# An antibody Fv against an Imm8 family immunity protein

The surface covered by this antibody Fv was a patch of β-strands and adjoining loops, mixing aromatic and charged side chains and extending onto a helix near the C-terminus. It belonged to an Imm8 family immunity protein from Paenibacillaceae. Nothing was measured: every structure and outcome here was computed.

Target sequence: MMIVPVLKETHTFYEPEFEDDFCISVVADIGIQDSDGADQFYFSVISPIALKKLLEEDQIISGRGYLISSKFNLELVRAQISKMLTECIRPTWEEAAQAINRHLCWEYDNIQYETLDEALEKISEQK

Starting design: VH: QVQLVQSGAEVKKPGASVKVSCKAFGYTFDQSYIHWVRQAPGQGLEWVGWIKVSSGNTNYAQKFQGRVTMTRDTSISTAYMELSRLRSDDTAVYYCARRPLGFVFFNIWGQGTMVTVSS VL: DIQMTQSPSSVSASVGDRVTIACRASESVKNILNWYQQRPGKAPQLLIYAAKYLQSGVPSRFSGSGSGTDFTLTINSLQPEDFATYYCQQAYSDHWTFGGGTKLEIK

Residues are numbered sequentially along each chain, and each mutant was built on, and compared with, the best design so far.

## Heavy-chain Asp30Thr + light-chain Gln55Arg

The model indicated essentially unaltered binding for Asp30Thr + Gln55Arg, so the starting design stayed. Heavy-chain position 30, in CDR-H1, made no lasting contact with either side chain. In CDR-L2, arginine lost the glutamine's hydrogen bond to target Gln40, but the backbone of light-chain Leu54 and Ser56 bonded to that residue instead, perhaps compensating.

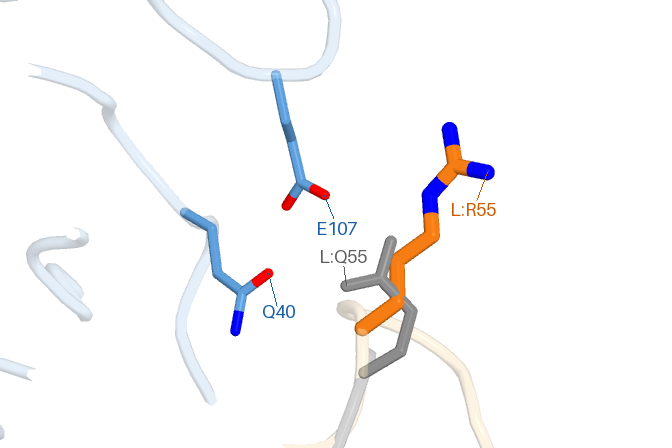
Light-chain Gln55Arg beside target Gln40 and Glu107, with the old side chain gray, the new one orange and target residues blue. The close-ups each come from a single predicted structure, whose polar contacts are dashed; the description keeps to bonds found in a majority of the models.

## Heavy-chain Phe103Tyr + light-chain Tyr53Thr

Once Phe103Tyr + Tyr53Thr was in the sequence, predicted affinity was far lower, and the pair was dropped. The Fv could no longer be placed reliably. In CDR-H3, Phe103 had nestled among target Phe13, Ser25, Val26, Val27, Tyr42 and Phe43, while Tyr53 of CDR-L2 had leaned on target His11. Either the added hydroxyl or the lost ring could have been responsible.

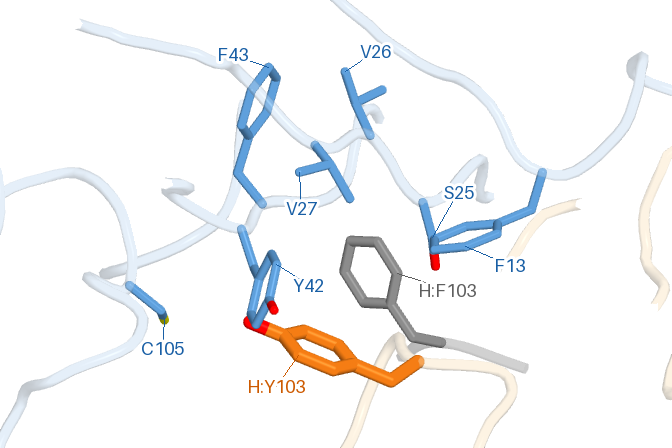
Heavy-chain Phe103Tyr among target Phe13, Ser25, Val27 and Tyr42.

## Heavy-chain Leu101Arg + Phe103His

There was reason to expect stronger binding from Leu101Arg + Phe103His, and both CDR-H3 swaps were carried forward. Where leucine had found no steady partner, arginine hydrogen-bonded to the backbone of target Ser62 and Arg64 and lay against target Tyr66. Histidine packed less widely than phenylalanine but bonded to the backbone of target Val26 and Phe43. Both plausibly satisfied main-chain polar groups that hydrocarbon side chains could not.

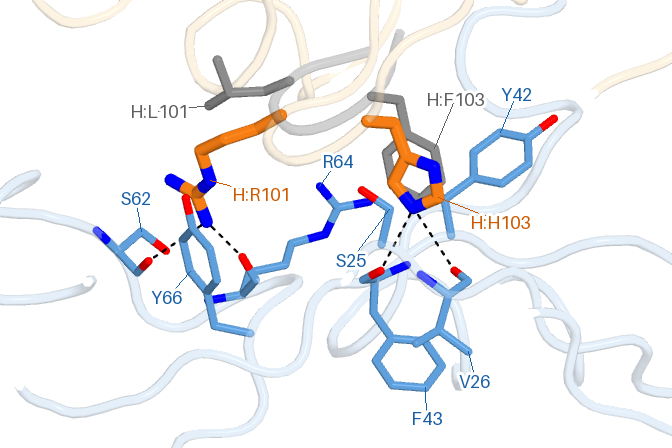
Heavy-chain Leu101Arg + Phe103His with target Val26, Phe43, Ser62, Arg64 and Tyr66.

## Heavy-chain Gly102His + light-chain Asn31Ile

The model returned impaired binding for Gly102His + Asn31Ile, and the mutant was set aside. The new CDR-H3 histidine packed against target Phe43, Ser44, Gly65 and Tyr66, but neighboring heavy-chain His103 lost its bond to target Val26. In CDR-L1, isoleucine gave up the asparagine's hydrogen bond to the backbone of target Phe13. These losses may have outweighed the added packing.

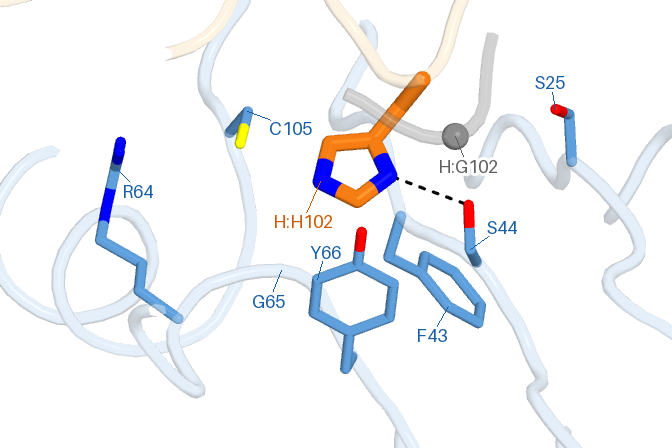
Heavy-chain Gly102His near target Ser25, Phe43, Ser44 and Tyr66.

## Heavy-chain Ser54His + light-chain Asn31Ile + Ala50Met + Tyr53Leu

With these swaps in place, computed affinity fell sharply, and none was kept. No dependable complex emerged. Heavy-chain Ser54, in CDR-H2, had bonded to target Asp58, and the light-chain residues had rested on target Phe13 and His11. Methionine may have crowded a spot that alanine fitted, although its effect was not isolated.

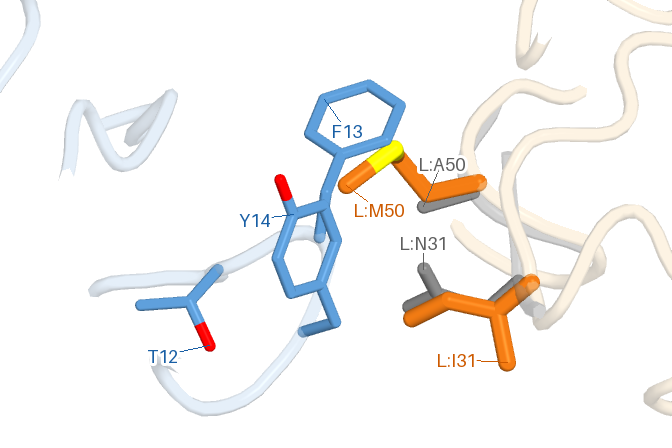
Light-chain Asn31Ile + Ala50Met, laid onto the earlier pose, beside target Thr12, Phe13 and Tyr14.

## Heavy-chain Thr28Asp + Gln31Arg + Ser55Asn + Val104Pro

This mutant was expected to bind more strongly and became the best design so far. In CDR-H1, Asp28 exchanged a hydrogen bond to target Asp109 for a salt bridge with target Arg64, while the new arginine, like the glutamine before it, bonded to target Ser62 and Arg64. Both newcomers also sat near like charges. Heavy-chain Asn55 stayed marginal, and Pro104 preserved the valine's packing on target Phe13. The salt bridge or a stiffer CDR-H3 may have helped.

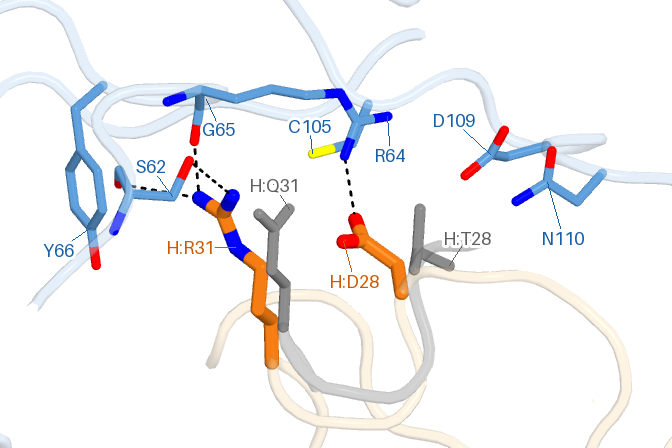
Heavy-chain Thr28Asp + Gln31Arg near target Ser62, Arg64 and Asp109.

## Heavy-chain His103Tyr + light-chain Tyr53Val

Modelling showed impaired binding for His103Tyr + Tyr53Val, which was discarded. The new tyrosine bonded to the backbone of target Val26 and Phe43, and valine still touched target His11, so the local contacts explained little. The cost may have lain nearby, where light-chain Tyr49 lost its bond to target His11 and light-chain Asn31 its packing on target Phe13.

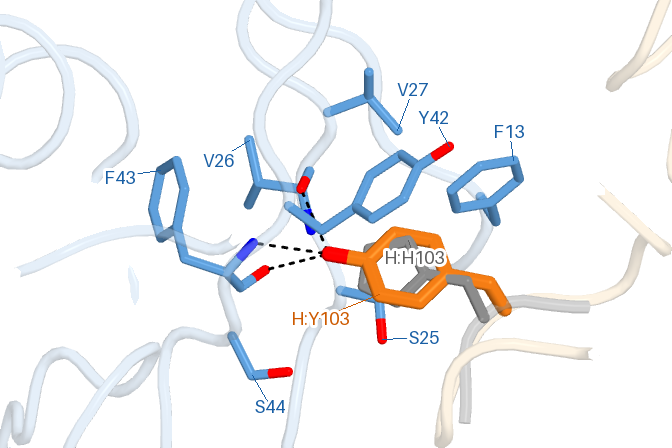
Heavy-chain His103Tyr among target Phe13, Val26, Tyr42 and Phe43.

## Heavy-chain Ser54Arg + Pro104Met + light-chain Asn31Met + Gln55Lys

Once these swaps were made, predicted affinity was much lower, and they went no further. They removed side chains that had bonded to target Asp58 and held target Phe13 from both chains. With the binding geometry left uncertain, no single cause could be assigned.

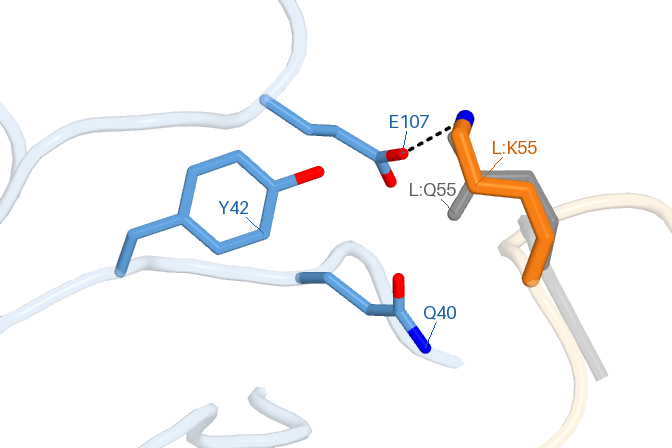
Light-chain Gln55Lys near target Gln40, Tyr42 and Glu107.

## Heavy-chain Gly26Glu + Arg31Phe + Phe105Ser + light-chain Asn31Tyr

There was reason to expect far weaker binding from this set, which was rejected. Serine in CDR-H3 abandoned the phenylalanine's packing on target Phe13 and Tyr42, and heavy-chain Phe31 lacked the arginine's bonds to target Ser62 and Arg64. Light-chain Tyr31 only grazed target Phe13, while heavy-chain Glu26 stayed peripheral. The aromatic and polar losses probably added up.

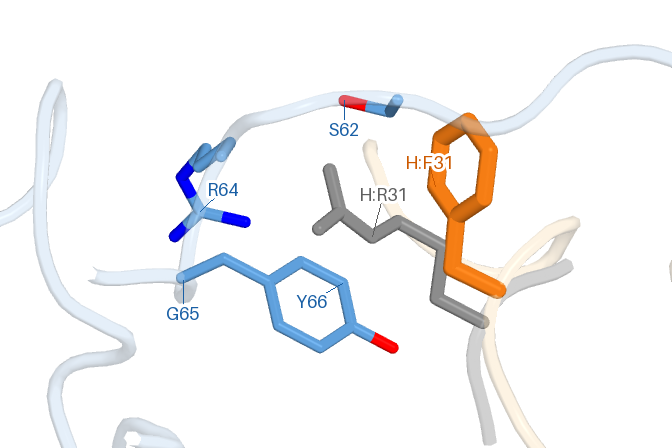
Heavy-chain Arg31Phe beside target Ser62, Arg64 and Tyr66.

## Heavy-chain Asn55Ser + Arg101Phe + His103Phe + Pro104Val

The computed result was impaired binding, so the best design so far stood. Heavy-chain Ser55 gained a bond to target Glu57, and Val104 still met target Phe13. The two phenylalanines, however, forfeited hydrogen bonds to the backbone of target Arg64 and Val26, again suggesting that this surface favored donors over plain hydrophobic bulk.

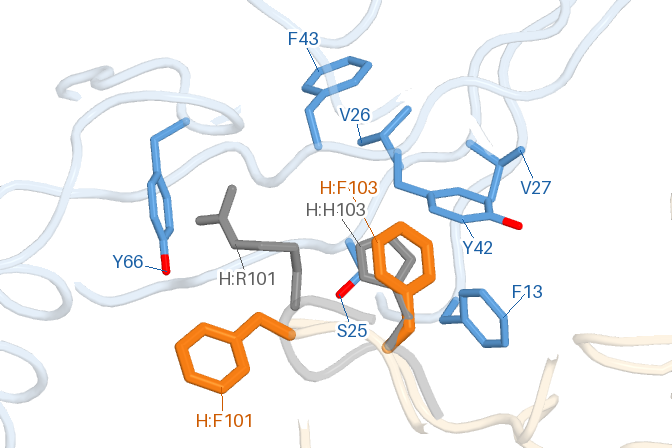
Heavy-chain Arg101Phe + His103Phe with target Phe13, Val26, Tyr42 and Tyr66.

## Heavy-chain Tyr33Asp + Gly102His + Phe106Leu + light-chain Ile32Leu

With these swaps in the sequence, predicted affinity rose, and all were carried forward. Where glycine had only brushed target Ser25, heavy-chain His102 bonded to it through the backbone, packed against target Cys23, Leu54 and Tyr66, and hydrogen-bonded to that tyrosine. Heavy-chain positions 33 and 106 stayed out of contact, and light-chain Leu32 retained packing on target Tyr14. The histidine was a plausible contributor, but it had sat differently in an earlier, losing mutant, so its value probably depended on context.

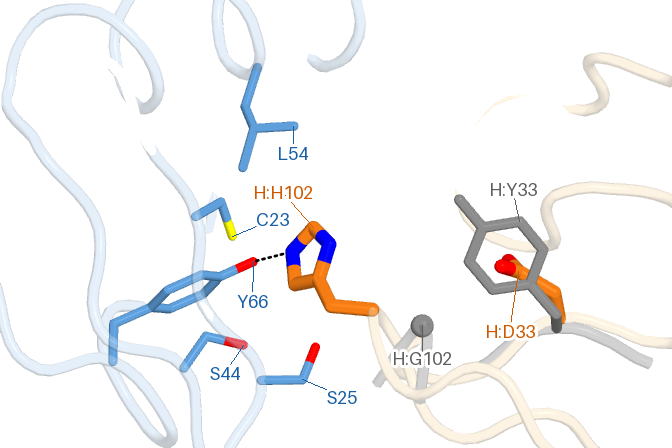
Heavy-chain Tyr33Asp + Gly102His with target Cys23, Ser25, Leu54 and Tyr66.

## Light-chain Ala50Asn + Tyr53Gln

Much weaker binding was to be expected from Ala50Asn + Tyr53Gln, and neither was retained. The model settled on no trustworthy arrangement. These CDR-L2 positions had packed against target Phe13 and His11, rings that the polar amides may have matched poorly.

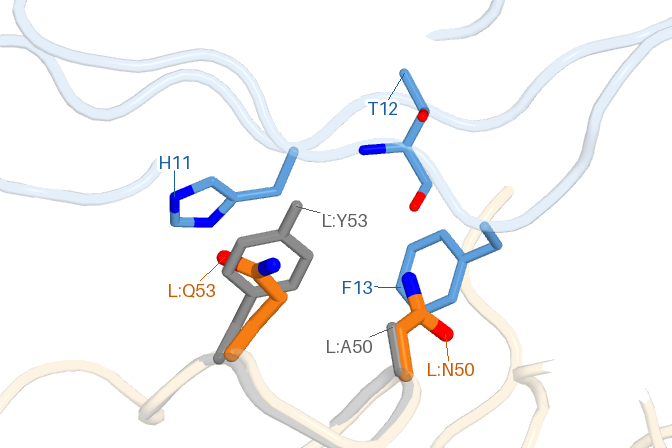
Light-chain Ala50Asn + Tyr53Gln, laid onto the earlier pose, beside target His11, Thr12 and Phe13.

## Heavy-chain Lys52Tyr + Phe105Leu

The model pointed to impaired binding for Lys52Tyr + Phe105Leu, which was dropped. In CDR-H2, tyrosine replaced salt bridges to target Glu57 and Asp58 with a hydrogen bond to the latter. In CDR-H3, leucine reached target Phe13 but no longer Val27 or Tyr42, suggesting that a ring was better able to span them.

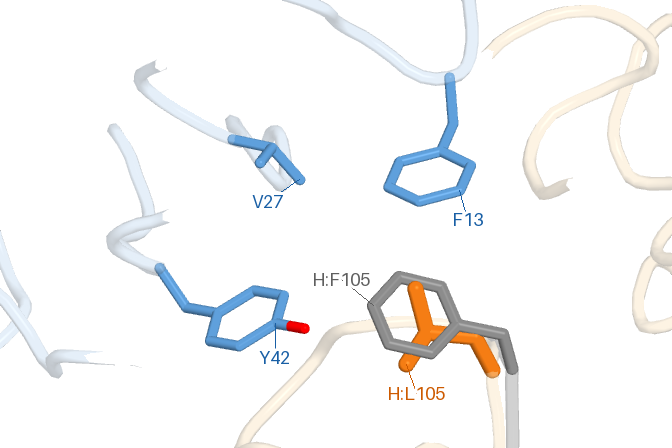
Heavy-chain Phe105Leu beside target Phe13, Val27 and Tyr42.

## Heavy-chain Lys52Arg + light-chain Asn31Ile

Once Lys52Arg + Asn31Ile was present, modelled affinity was higher, and both swaps were kept. The contacts did not readily explain this: arginine lost the lysine's salt bridges, and isoleucine lost the bond to the backbone of target Phe13. Elsewhere, heavy-chain Gln3 gained packing on target Ile111, as did heavy-chain Arg31 on target Tyr66, hinting at a shift in fit.

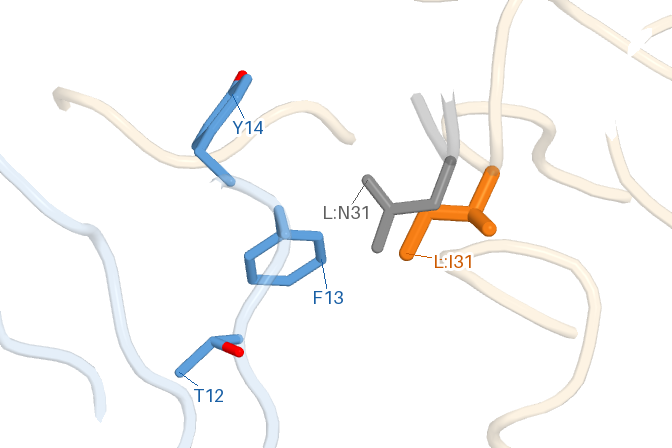
Light-chain Asn31Ile beside target Thr12, Phe13 and Tyr14.

## Heavy-chain Tyr27Val + Arg31Trp + Ile108Asn + light-chain Ala50Arg

There was reason to expect far weaker binding from these swaps, which were discarded. Tryptophan lay against target Gly65 and Cys105 but lost the arginine's hold on target Arg64 and Tyr66. Light-chain Arg50 added contacts with target Thr12, yet placed bulk and charge beside target Phe13. Heavy-chain positions 27 and 108 made little or no contact, leaving the other two swaps as likelier causes.

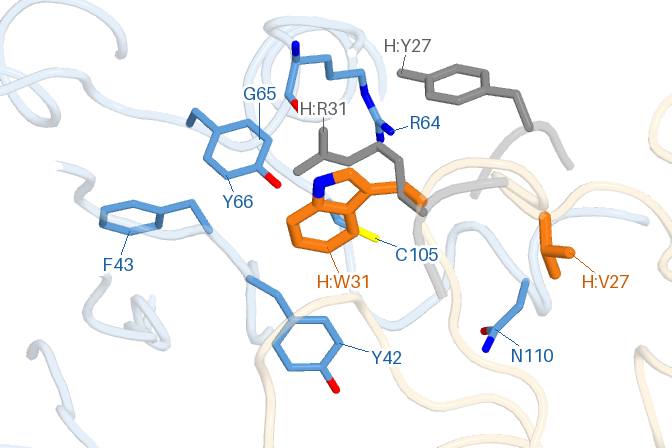
Heavy-chain Tyr27Val + Arg31Trp near target Arg64, Gly65, Tyr66 and Cys105.

## Heavy-chain Gly26Trp + Ser54Arg + His103Gln + light-chain Gln55His

The model gave greatly impaired binding for this mutant, and it was not adopted. Heavy-chain Arg54 formed a salt bridge with target Asp58, light-chain His55 bonded to target Gln40, and heavy-chain Trp26 hardly engaged. Heavy-chain Gln103 kept the bond to target Val26 but lost the histidine's contacts with target Ser25 and Phe43, possibly the greater effect.

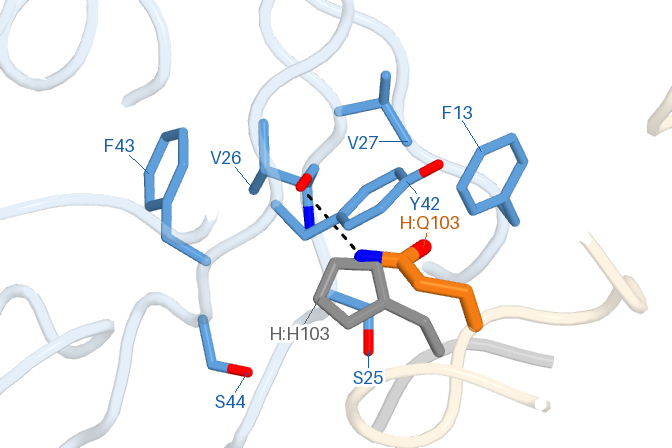
Heavy-chain His103Gln among target Ser25, Val26, Tyr42 and Phe43.

## The resulting design and what the target favored

The best design overall emerged with heavy-chain Lys52Arg + light-chain Asn31Ile and was predicted to bind far better than the start, with a confidently modelled interface. In full, it carried heavy-chain Thr28Asp + Gln31Arg + Tyr33Asp + Lys52Arg + Ser55Asn + Leu101Arg + Gly102His + Phe103His + Val104Pro + Phe106Leu and light-chain Asn31Ile + Ile32Leu.

Final design: VH: QVQLVQSGAEVKKPGASVKVSCKAFGYDFDRSDIHWVRQAPGQGLEWVGWIRVSNGNTNYAQKFQGRVTMTRDTSISTAYMELSRLRSDDTAVYYCARRPRHHPFLNIWGQGTMVTVSS VL: DIQMTQSPSSVSASVGDRVTIACRASESVKILLNWYQQRPGKAPQLLIYAAKYLQSGVPSRFSGSGSGTDFTLTINSLQPEDFATYYCQQAYSDHWTFGGGTKLEIK

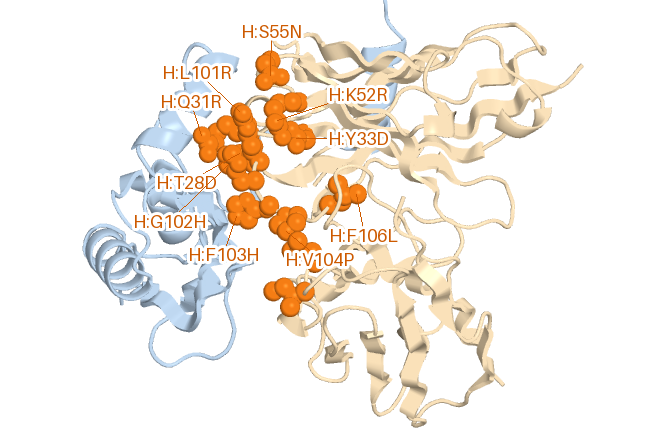
The final complex, with the target pale blue, the binder pale orange and side chains that differ from the start as orange spheres.

The predictions favored a CDR-H3 that combined hydrogen bonding with ring packing. On the heavy chain, that meant arginine at 101, finally paired with target Asp58; histidine at 102, in a suitable context, against target Tyr66; histidine at 103 for the backbone of target Val26 and Phe43; and phenylalanine at 105 across target Phe13, Val27 and Tyr42. Around this core they favored a donor at heavy-chain 31 for target Arg64, serine at heavy-chain 54 for target Asp58, a small light-chain Ala50 against target Phe13, and light-chain Tyr49 and Tyr53 at target His11.

They disfavored mutants that put aromatics at heavy-chain 31, replaced heavy-chain Ser54 or His103, shrank heavy-chain Phe105, enlarged light-chain Ala50 or removed the ring of light-chain Tyr53. Because every swap came with others, each of these preferences remained an inference.